The target is a GGDEF domain-containing protein from the Enterobacter cloacae complex.

Target sequence: MIRLFAGLIGQYIQKESLVLQLREANAALITHSYTDALTGLPNRRAIFENLTTLFSLARHLSRNVMIAFIDLDDFKRINDQYGHEAGDRFLVQVGKRLTHEQTQDEIIGRLGGDEFLVASLSHSDDGDTSTEINAIKTRLNGLIAGEYGLGNATILYPGASLGVVIFDPHSTDEDSALRTEDLAMYQDKKGKSKTGFVALD

Starting minibinder: MKLIEILEELEEAFEEAIEILFESIEEVEEEKKEFKQMKKNGEEVDPEDVKIADELFFMLLMTIINLNILKRELKRMREELEEEQ

Predicted structure:
């Protein structure tokens, strides 16, 4: 530990003032160009850049990449029944729930509309990906399901459709991974009963 | 041309910082693997050391991501200035 920190400190001091100044200046640029205005999460552009880096790191570290594609079922119905402002409040609360119990190595963003994405380096060794996939699905829907106060109504939301995939970064890149979204979502929706949200009194 | 040269120097500085951070994150990954092996061997591992390694890994990961974004934006700015000339 001490030897690792000494090495990091020495390299960091050499570049520290430039990196810190640019990190602070970067905060405003990232907010304007790379942030979803409604939820404050990384937007589609930021997600692509973050995934490019994540895949590069995964290749360097010989680890896999986990991506969870999230589709909020019945979002149009929430808008139609309770109005656009209620739909916006729903999206904001989903974003907050996804980040509230975020593990420290997850990238979270909104692709647009009712679509969100979570990505990380895979936590499992090769060969046991189904356990990790199921754990991620359970955790994410545990965050997303529940009561939502929409201002003019309260609903009980049953959870999202989740397409969770573990990618080998040596055979897949970020662009190819994003193109699997439709297939991953189709397989998730095929395997589960359709349920809707319930208005609460 | 001076602004273009400054942007080129910043792009190079960010590339160098990213390379150093790739080496650093690999070292942290190796330390985390050693902690896991020590636990499997029944050796004591200070839980604060594990927590620090996890936090450092995340900080390095997010820093690398942000630097790549900024490097790419600097490159875009330089290319726009070059096209205006």
């Amino acid at each position: 530990m001490i030897r690792l920190f000494a090495g990091l400190i020495g390299q960091y001091i050499q570049k520290e003032s430039l990196v810190l100044q640019l990190r602070e200046a970067n905060a405003a640029l990232i907010t304007h160009s790379y942030t979803d205005a409604l939820t404050g999460l990384p937007n589609r552009r930021a997600i692509f850049e973050n995934l490019t880096t994540l895949f590069s790191l995964a290749r360097h570290l010989s680890r896999n990449v986990m991506i969870a594609f999230i589709d909020l079922d019945d979002f149009k119905r929430i808008n139609d029944q309770y109005g656009h402002e209620a739909g916006d409040r729903f999206l904001v609360q989903v974003g907050k729930r996804l980040t509230h119990e975020q593990t420290q190595d997850e990238i979270i963003g909104r692709l647009g509309g009712d679509e969100f994405l979570v990505a990380s380096l895979s936590h499992s060794d090769d060969g046991d990906t189904s356990t990790e996939i199921n754990a991620i699905k359970t955790r994410l829907n545990g965050l997303i399901a529940g009561e939502y106060g929409l201002g003019n109504a309260t609903i009980l939301y049953p959870g999202a459709s989740l397409g969770v995939v573990i990618f080998d970064p040596h055979s897949t890149d970020e662009d190819s991974a994003l193109r699997t979204e439709d297939l991953a979502m189709y397989q998730d929706k095929k395997g589960k009963s359709k349920t809707g949200f319930v208005a609460l009194d | 041309m001076k602004l273009i040269e400054i942007l080129e120097e910043l792009e190079e500085a960010f590339e160098e910082a990213i390379e150093i951070l790739f080496e650093s994150i690999e070292e942290v990954e190796e330390e985390k693997k050693e902690f896991k092996q020590m636990k499997k061997n029944g050796e004591e591992v200070d839980p604060e050391d594990v927590k620090i390694a996890d936090e450092l890994f995340f900080m390095l990961l997010m820093t690398i991501i942000n630097l790549n974004i900024l490097k790419r934006e600097l490159k875009r700015m330089r290319e726009e200035l070059e096209e205006e000339q």

Every structure and outcome described here is a computed prediction, and none has been measured.

The first design puts leucine in place of Phe14 and arginine in place of Glu31, both in the binder's first helix. Phe14 rests against the target's Leu22, while Glu31 has no lasting contact. Predicted binding is essentially unchanged. Neither new residue engages the target, which suggests that the ring's contact with Leu22 is dispensable. The starting sequence remains the template, the best design so far, on which further substitutions are made.

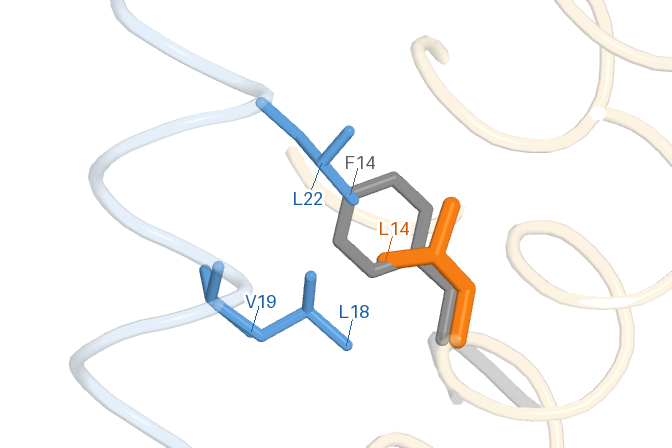
Leucine (orange) in place of binder Phe14 (gray), with target Leu18, Val19 and Leu22 in blue. In every panel, a dashed line is a polar contact in that particular model; the description keeps to bonds found in a majority of the models.

Leucine in place of Glu26 is paired with methionine in place of Leu70, in the second helix. Glu26 hydrogen-bonds to target His60, and Leu70 lies against target Asn26. The pair is predicted to weaken binding and is dropped. The binder cannot be placed reliably, so its new contacts are unknown. Loss of the hydrogen bond, which leucine cannot make, is a possible cause, but the substitutions are not tested separately.

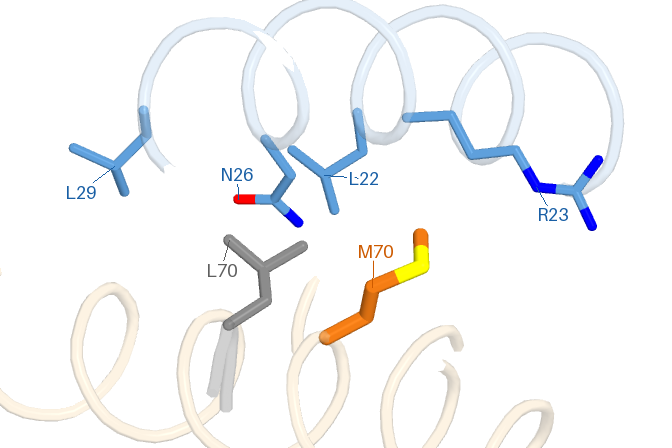
Methionine in place of binder Leu70, with target Leu22, Arg23, Asn26 and Leu29.

Histidine goes in place of Phe58, a second-helix residue that leans on Gln104 and Asp105 in a target loop. Predicted binding is improved, and this design becomes the template. The binder shifts, and His58 both touches Gln104 and hydrogen-bonds to its backbone. A polar loop is probably better matched by a ring that can form hydrogen bonds than by a purely hydrocarbon one.

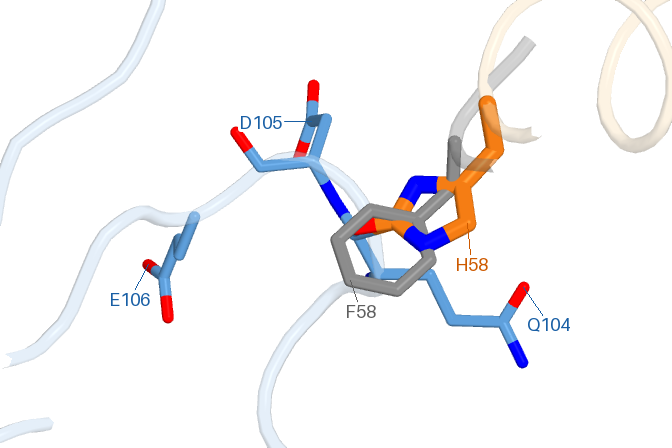
Histidine in place of binder Phe58, with target Gln104, Asp105 and Glu106.

In the first helix, methionine in place of Glu23 accompanies aspartate in place of Glu27. The glutamates only graze target His60 and Ile2, respectively. Predicted binding stays about the same, as does the template. Neither replacement holds a contact, so these peripheral positions seem to contribute little.

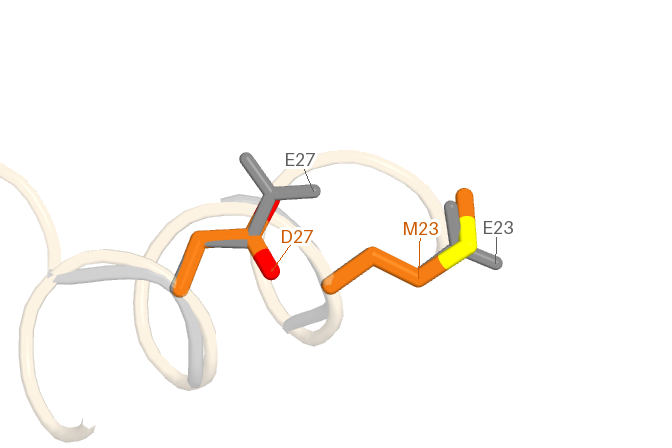
Methionine in place of binder Glu23 and aspartate in place of Glu27, with the old binder overlaid on the new pose and no target residue near enough to draw.

The next design has methionine in place of Ile69 and asparagine in place of Met77, both in the second helix. Ile69 sits against target Tyr34, and Met77 has no regular partner. Predicted binding is stronger, and both substitutions join the template. Met69 stays on Tyr34, while Asn77 makes no persistent contact. Nearby, binder Asn68 and Arg72 gain contact with target Thr53, the arginine through a hydrogen bond, although Arg72 loses its salt bridge to target Glu49 and binder Glu73 packs less against Tyr34. The benefit may come from this rearrangement, but cannot be assigned to either substitution alone.

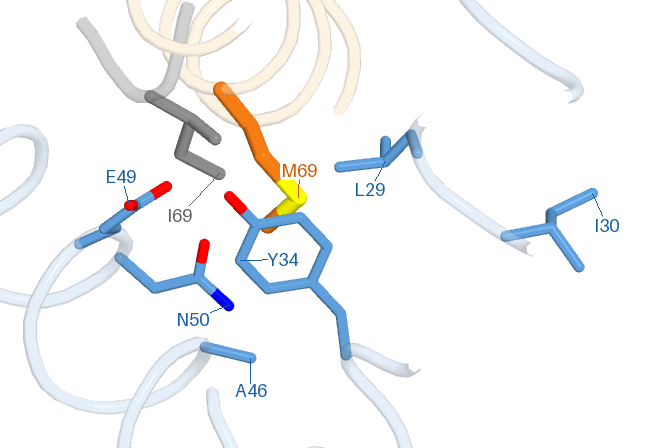
Methionine in place of binder Ile69, with target Leu29, Ile30, Tyr34, Ala46, Glu49 and Asn50.

Isoleucine in place of Leu21, a first-helix residue with no stable target contact, comes with glutamate in place of Arg76, in the second helix. Arg76 hydrogen-bonds to target Tyr34 and forms a salt bridge with target Glu49. Predicted binding is reduced, so the template stands. Ile21 stays out of contact, and Glu76 pairs with target Arg45 but lies near the negative Glu49. The binder moves, trading several contacts and losing those of its Phe22 with target Ser56 and its Glu26 with target Leu61. Where opposite target charges are neighbors, reversing a binder charge may buy an attraction at the price of a repulsion, though Ile21 could also contribute.

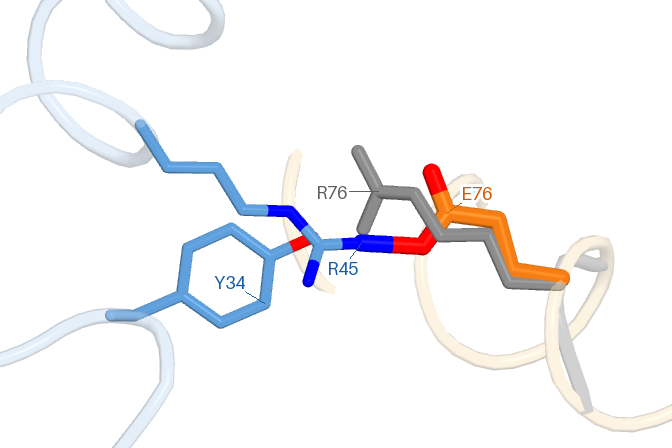
Glutamate in place of binder Arg76, with target Tyr34 and Arg45 and the old binder overlaid on the new pose.

Valine is tried in place of Met62, which brushes target Gln104 from the second helix. There is no appreciable change in predicted binding, and the template keeps methionine. The pose shifts and the shorter valine has no steady partner, implying that the original contact matters little.

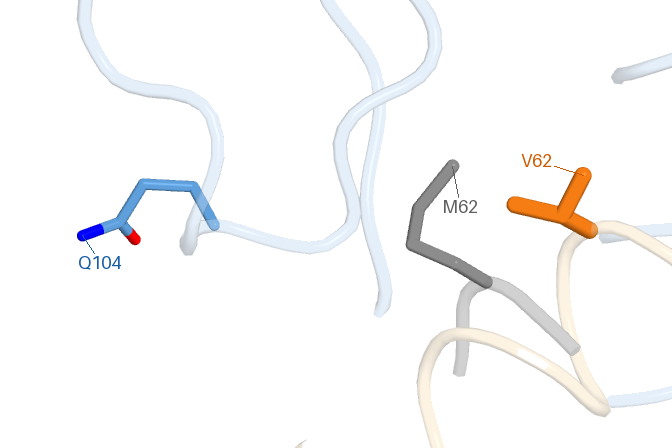
Valine in place of binder Met62, with target Gln104.

Further along that helix, aspartate stands in place of Glu73, a hydrogen-bond partner of target Tyr34. Predicted binding is about equal to that of the template, which is retained. In a shifted pose, Asp73 touches Tyr34 without the hydrogen bond, and binder Glu26 settles against target His60. The gains and the loss may offset one another.

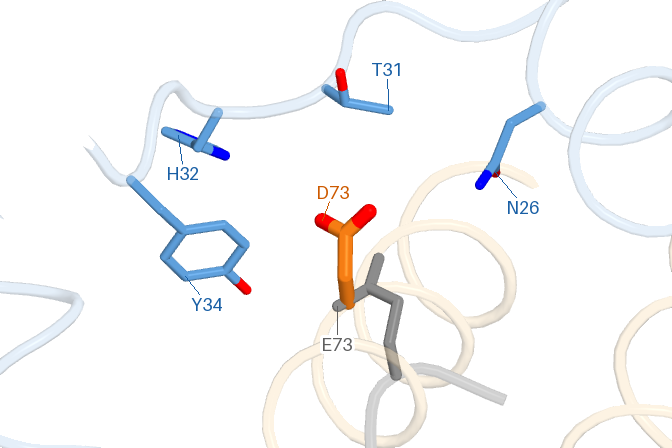
Aspartate in place of binder Glu73, with target Asn26, Thr31, His32 and Tyr34.

Alanine in place of Asn68 alters a second-helix residue that lies against target Thr53. This substitution is predicted to strengthen binding and is carried forward. Ala68 keeps the same partner as the binder repositions, so the contacts alone do not explain the gain. Alanine favors helices, and it may also avoid the cost of partly burying a polar amide.

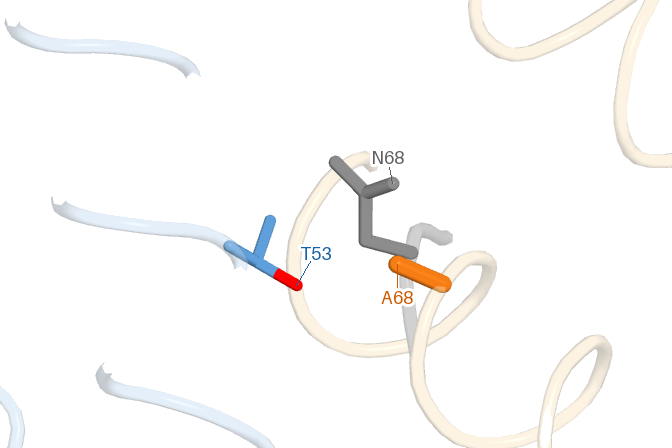
Alanine in place of binder Asn68, with target Thr53.

Methionine is introduced in place of Phe22, in the first helix. The ring spans target Ser56, Leu57 and His60, and a backbone hydrogen bond also links the residue to His60. Predicted binding is much the same, and phenylalanine stays. Met22 loses only Ser56, while a shift brings binder Glu29 onto target Leu61, and binder Leu61 and Ile64 onto target Leu57. A flexible hydrophobic chain apparently serves here about as well as a ring.

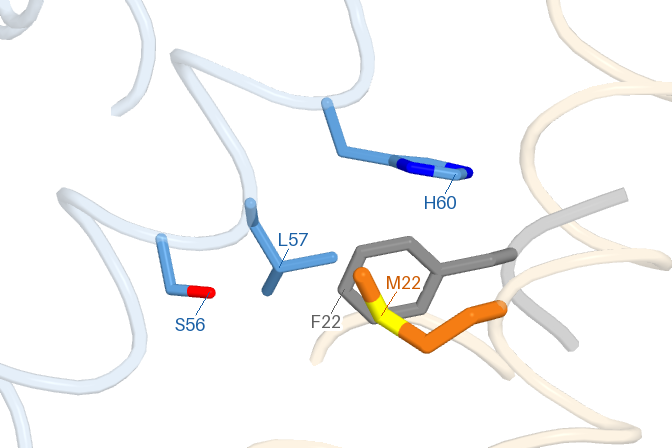
Methionine in place of binder Phe22, with target Ser56, Leu57 and His60.

Another design has methionine in place of Leu10, a first-helix residue without a consistent target contact. Predicted binding holds level, leaving the template as it is. Met10 reaches target Leu22, and binder Glu29 meets target Leu61. As with position 14, making or losing a contact at Leu22 seems to count for little.

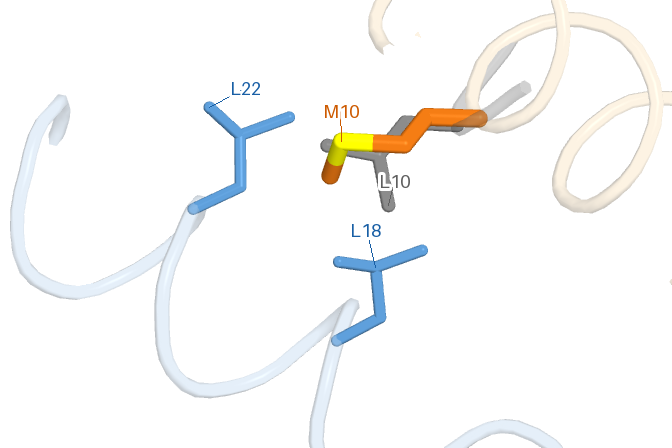
Methionine in place of binder Leu10, with target Leu18 and Leu22.

Glutamate goes in place of Leu70, which in the current template only skims target Ile30. Predicted binding is improved, and the template takes up the substitution. Glu70 forms a salt bridge with target Arg23, makes a backbone hydrogen bond to target Asn26 and lies against Ile30. As the pose adjusts, binder Phe14, Glu26 and Glu29 come against target Arg23, His60 and Leu61, respectively. Glutamate probably suits this mixed surface because its methylene groups can cover nonpolar atoms while its carboxylate answers the arginine's charge.

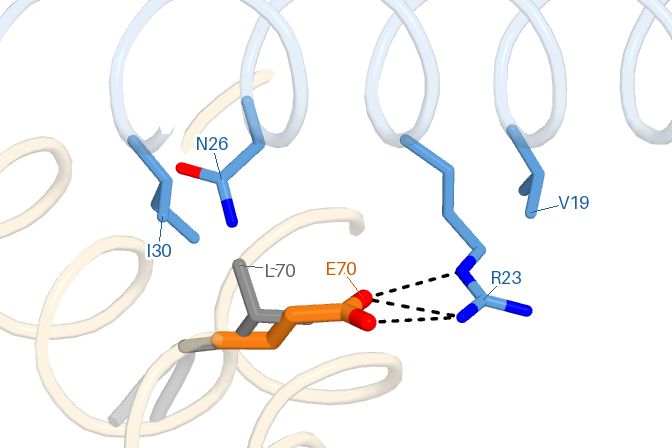
Glutamate in place of binder Leu70, with target Val19, Arg23, Asn26 and Ile30.

Glutamine in place of Ile64 is combined with lysine in place of Arg72, both in the second helix. Ile64 lightly touches target Thr53 and Leu57. Arg72 lies along target Glu49, again forming a salt bridge, and hydrogen-bonds to that residue's backbone and to Thr53. Predicted binding is much weaker, and neither substitution is kept. Lys72 preserves the salt bridge but loses the hydrogen bonds, and Gln64 presses on Leu57. Binder Phe22 and Glu26 also lose contacts, although Ile25 reaches target Leu61. Lysine cannot reproduce arginine's spread of hydrogen-bond donors, and glutamine brings an amide to a hydrophobic surface; either or both could account for the loss.

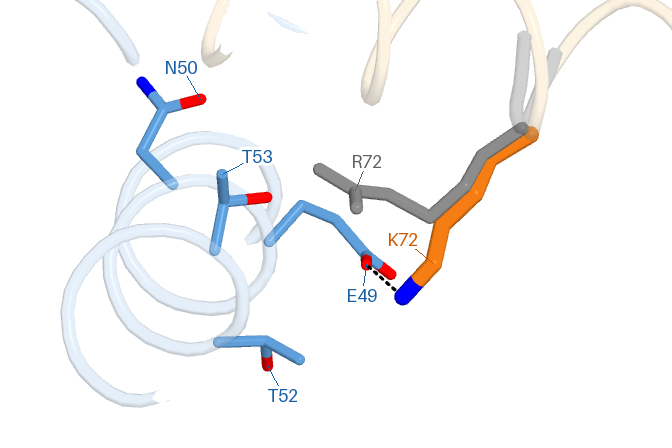
Lysine in place of binder Arg72, with target Glu49, Asn50, Thr52 and Thr53.

The binder next receives glutamate in place of Ala17 and phenylalanine in place of its own Leu61. Ala17, in the first helix, has no lasting contact, whereas Leu61, in the second, meets target Leu57 and Asp105. Together they are predicted to strengthen binding, giving a new template. Glu17 remains out of contact. Phe61 keeps the leucine's partners and adds target Leu54, Glu106 and Leu121, while binder His58 gains contact with target Thr103 and a hydrogen bond to Asp105. Better filling of a partly hydrophobic recess is a plausible explanation, though an indirect effect of Glu17 is not excluded.

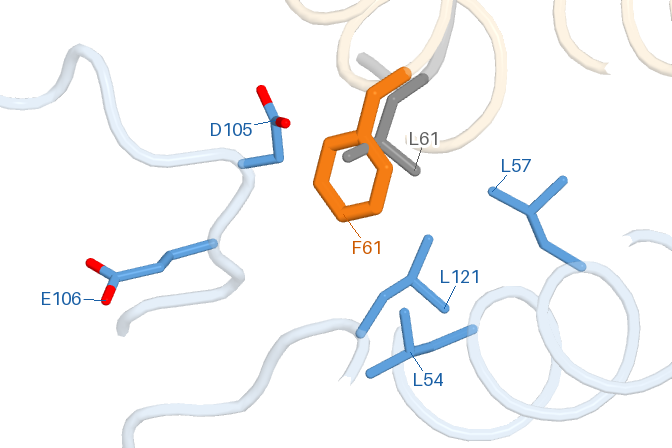
Phenylalanine in place of binder Leu61, with target Leu54, Leu57, Asp105, Glu106 and Leu121.

Asparagine is tested in place of Thr63, a second-helix residue with no regular target partner. Predicted binding is effectively unchanged, and threonine remains. Asn63 finds no partner either, consistent with a position that plays little part in recognition.

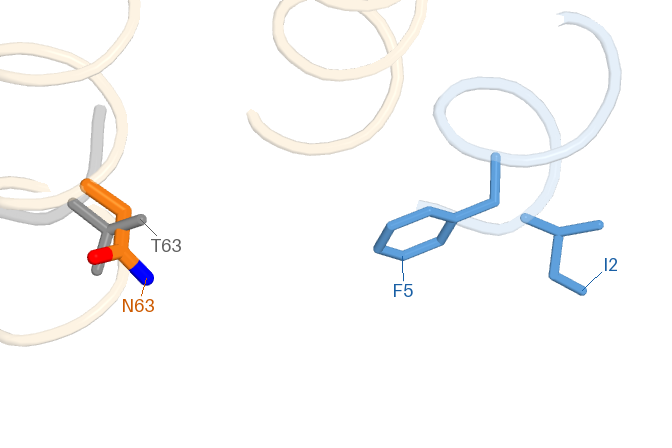
Asparagine in place of binder Thr63, with target Ile2 and Phe5.

Asparagine in place of Glu23 revisits a glancing contact with target His60. With predicted binding about the same, the template is unaltered. Asn23 touches His60 just as lightly, and binder His58 loses contact with target Thr103. Together with the earlier methionine, this suggests that position 23 needs no negative charge.

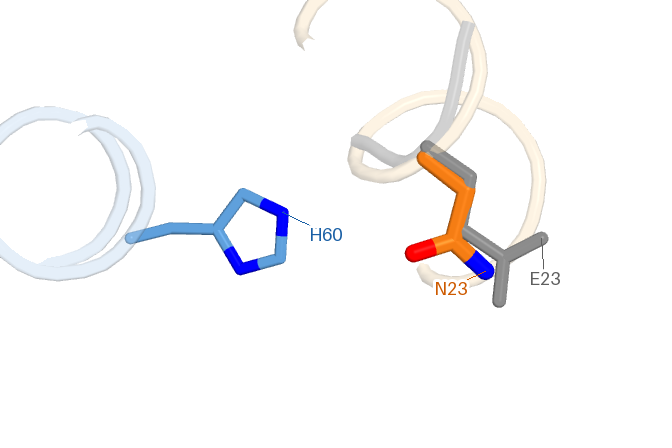
Asparagine in place of binder Glu23, with target His60.

Lysine goes in place of Arg76, which hydrogen-bonds to target Tyr34, pairs with target Glu49 and lies against the like-charged target Arg45. Predicted binding shows no clear change, and arginine is retained. Lys76 stays near Arg45 but loses the bonds to Tyr34 and Glu49, while binder His58 packs more closely with target Asp105. Those bonds therefore appear less important than the modelled structure would suggest.

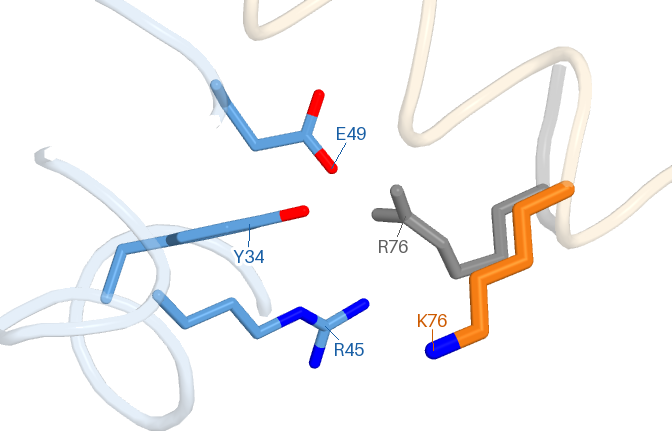
Lysine in place of binder Arg76, with target Tyr34, Arg45 and Glu49.

The best design overall carries Glu17, His58, Phe61, Ala68, Met69, Glu70 and Asn77. Its predicted binding is far stronger than that of the starting minibinder, and its interface is modelled with confidence.

Final sequence: MKLIEILEELEEAFEEEIEILFESIEEVEEEKKEFKQMKKNGEEVDPEDVKIADELFHMLFMTIINLAMEKRELKRNREELEEEQ

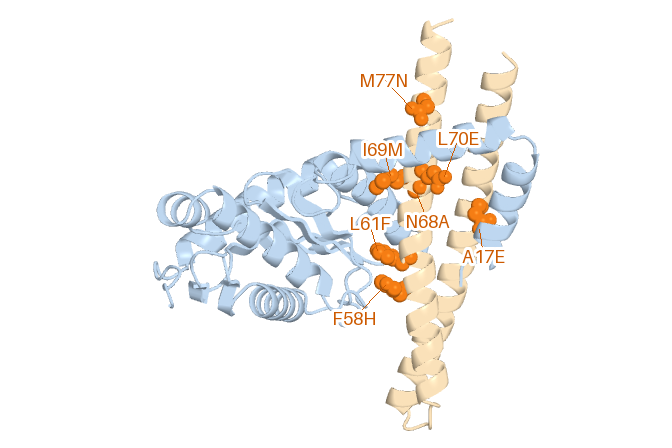
The final complex, with the target in pale blue, the binder in pale orange and side chains that differ from the start as orange spheres.

The predictions favor a binder that covers the target's Leu54, Leu57, Leu61 and Leu121 with large hydrophobic side chains, here Phe57, Phe61 and either phenylalanine or methionine at position 22. Beside this patch, they favor a hydrogen-bonding ring at binder position 58 for the target loop around Gln104, and a small residue at 68 against target Thr53. Binder Ile65 and Met69 extend the nonpolar contact along the second helix toward target Tyr34.

Around that core, the favored design matches polar groups: binder Glu70 with target Arg23, Glu26 with target His60, Glu29 with target Arg63, Glu73 with target Tyr34 and Arg45, and Arg72 with target Glu49 and Thr53. Either arginine or lysine serves at position 76. The predictions caution against an acid at 76, against leucine at 26 with methionine at 70, and most of all against glutamine at 64 with lysine at 72, although each warning rests on paired substitutions. They are largely indifferent to the changes tried at binder positions 10, 14, 23, 27, 31, 62 and 63.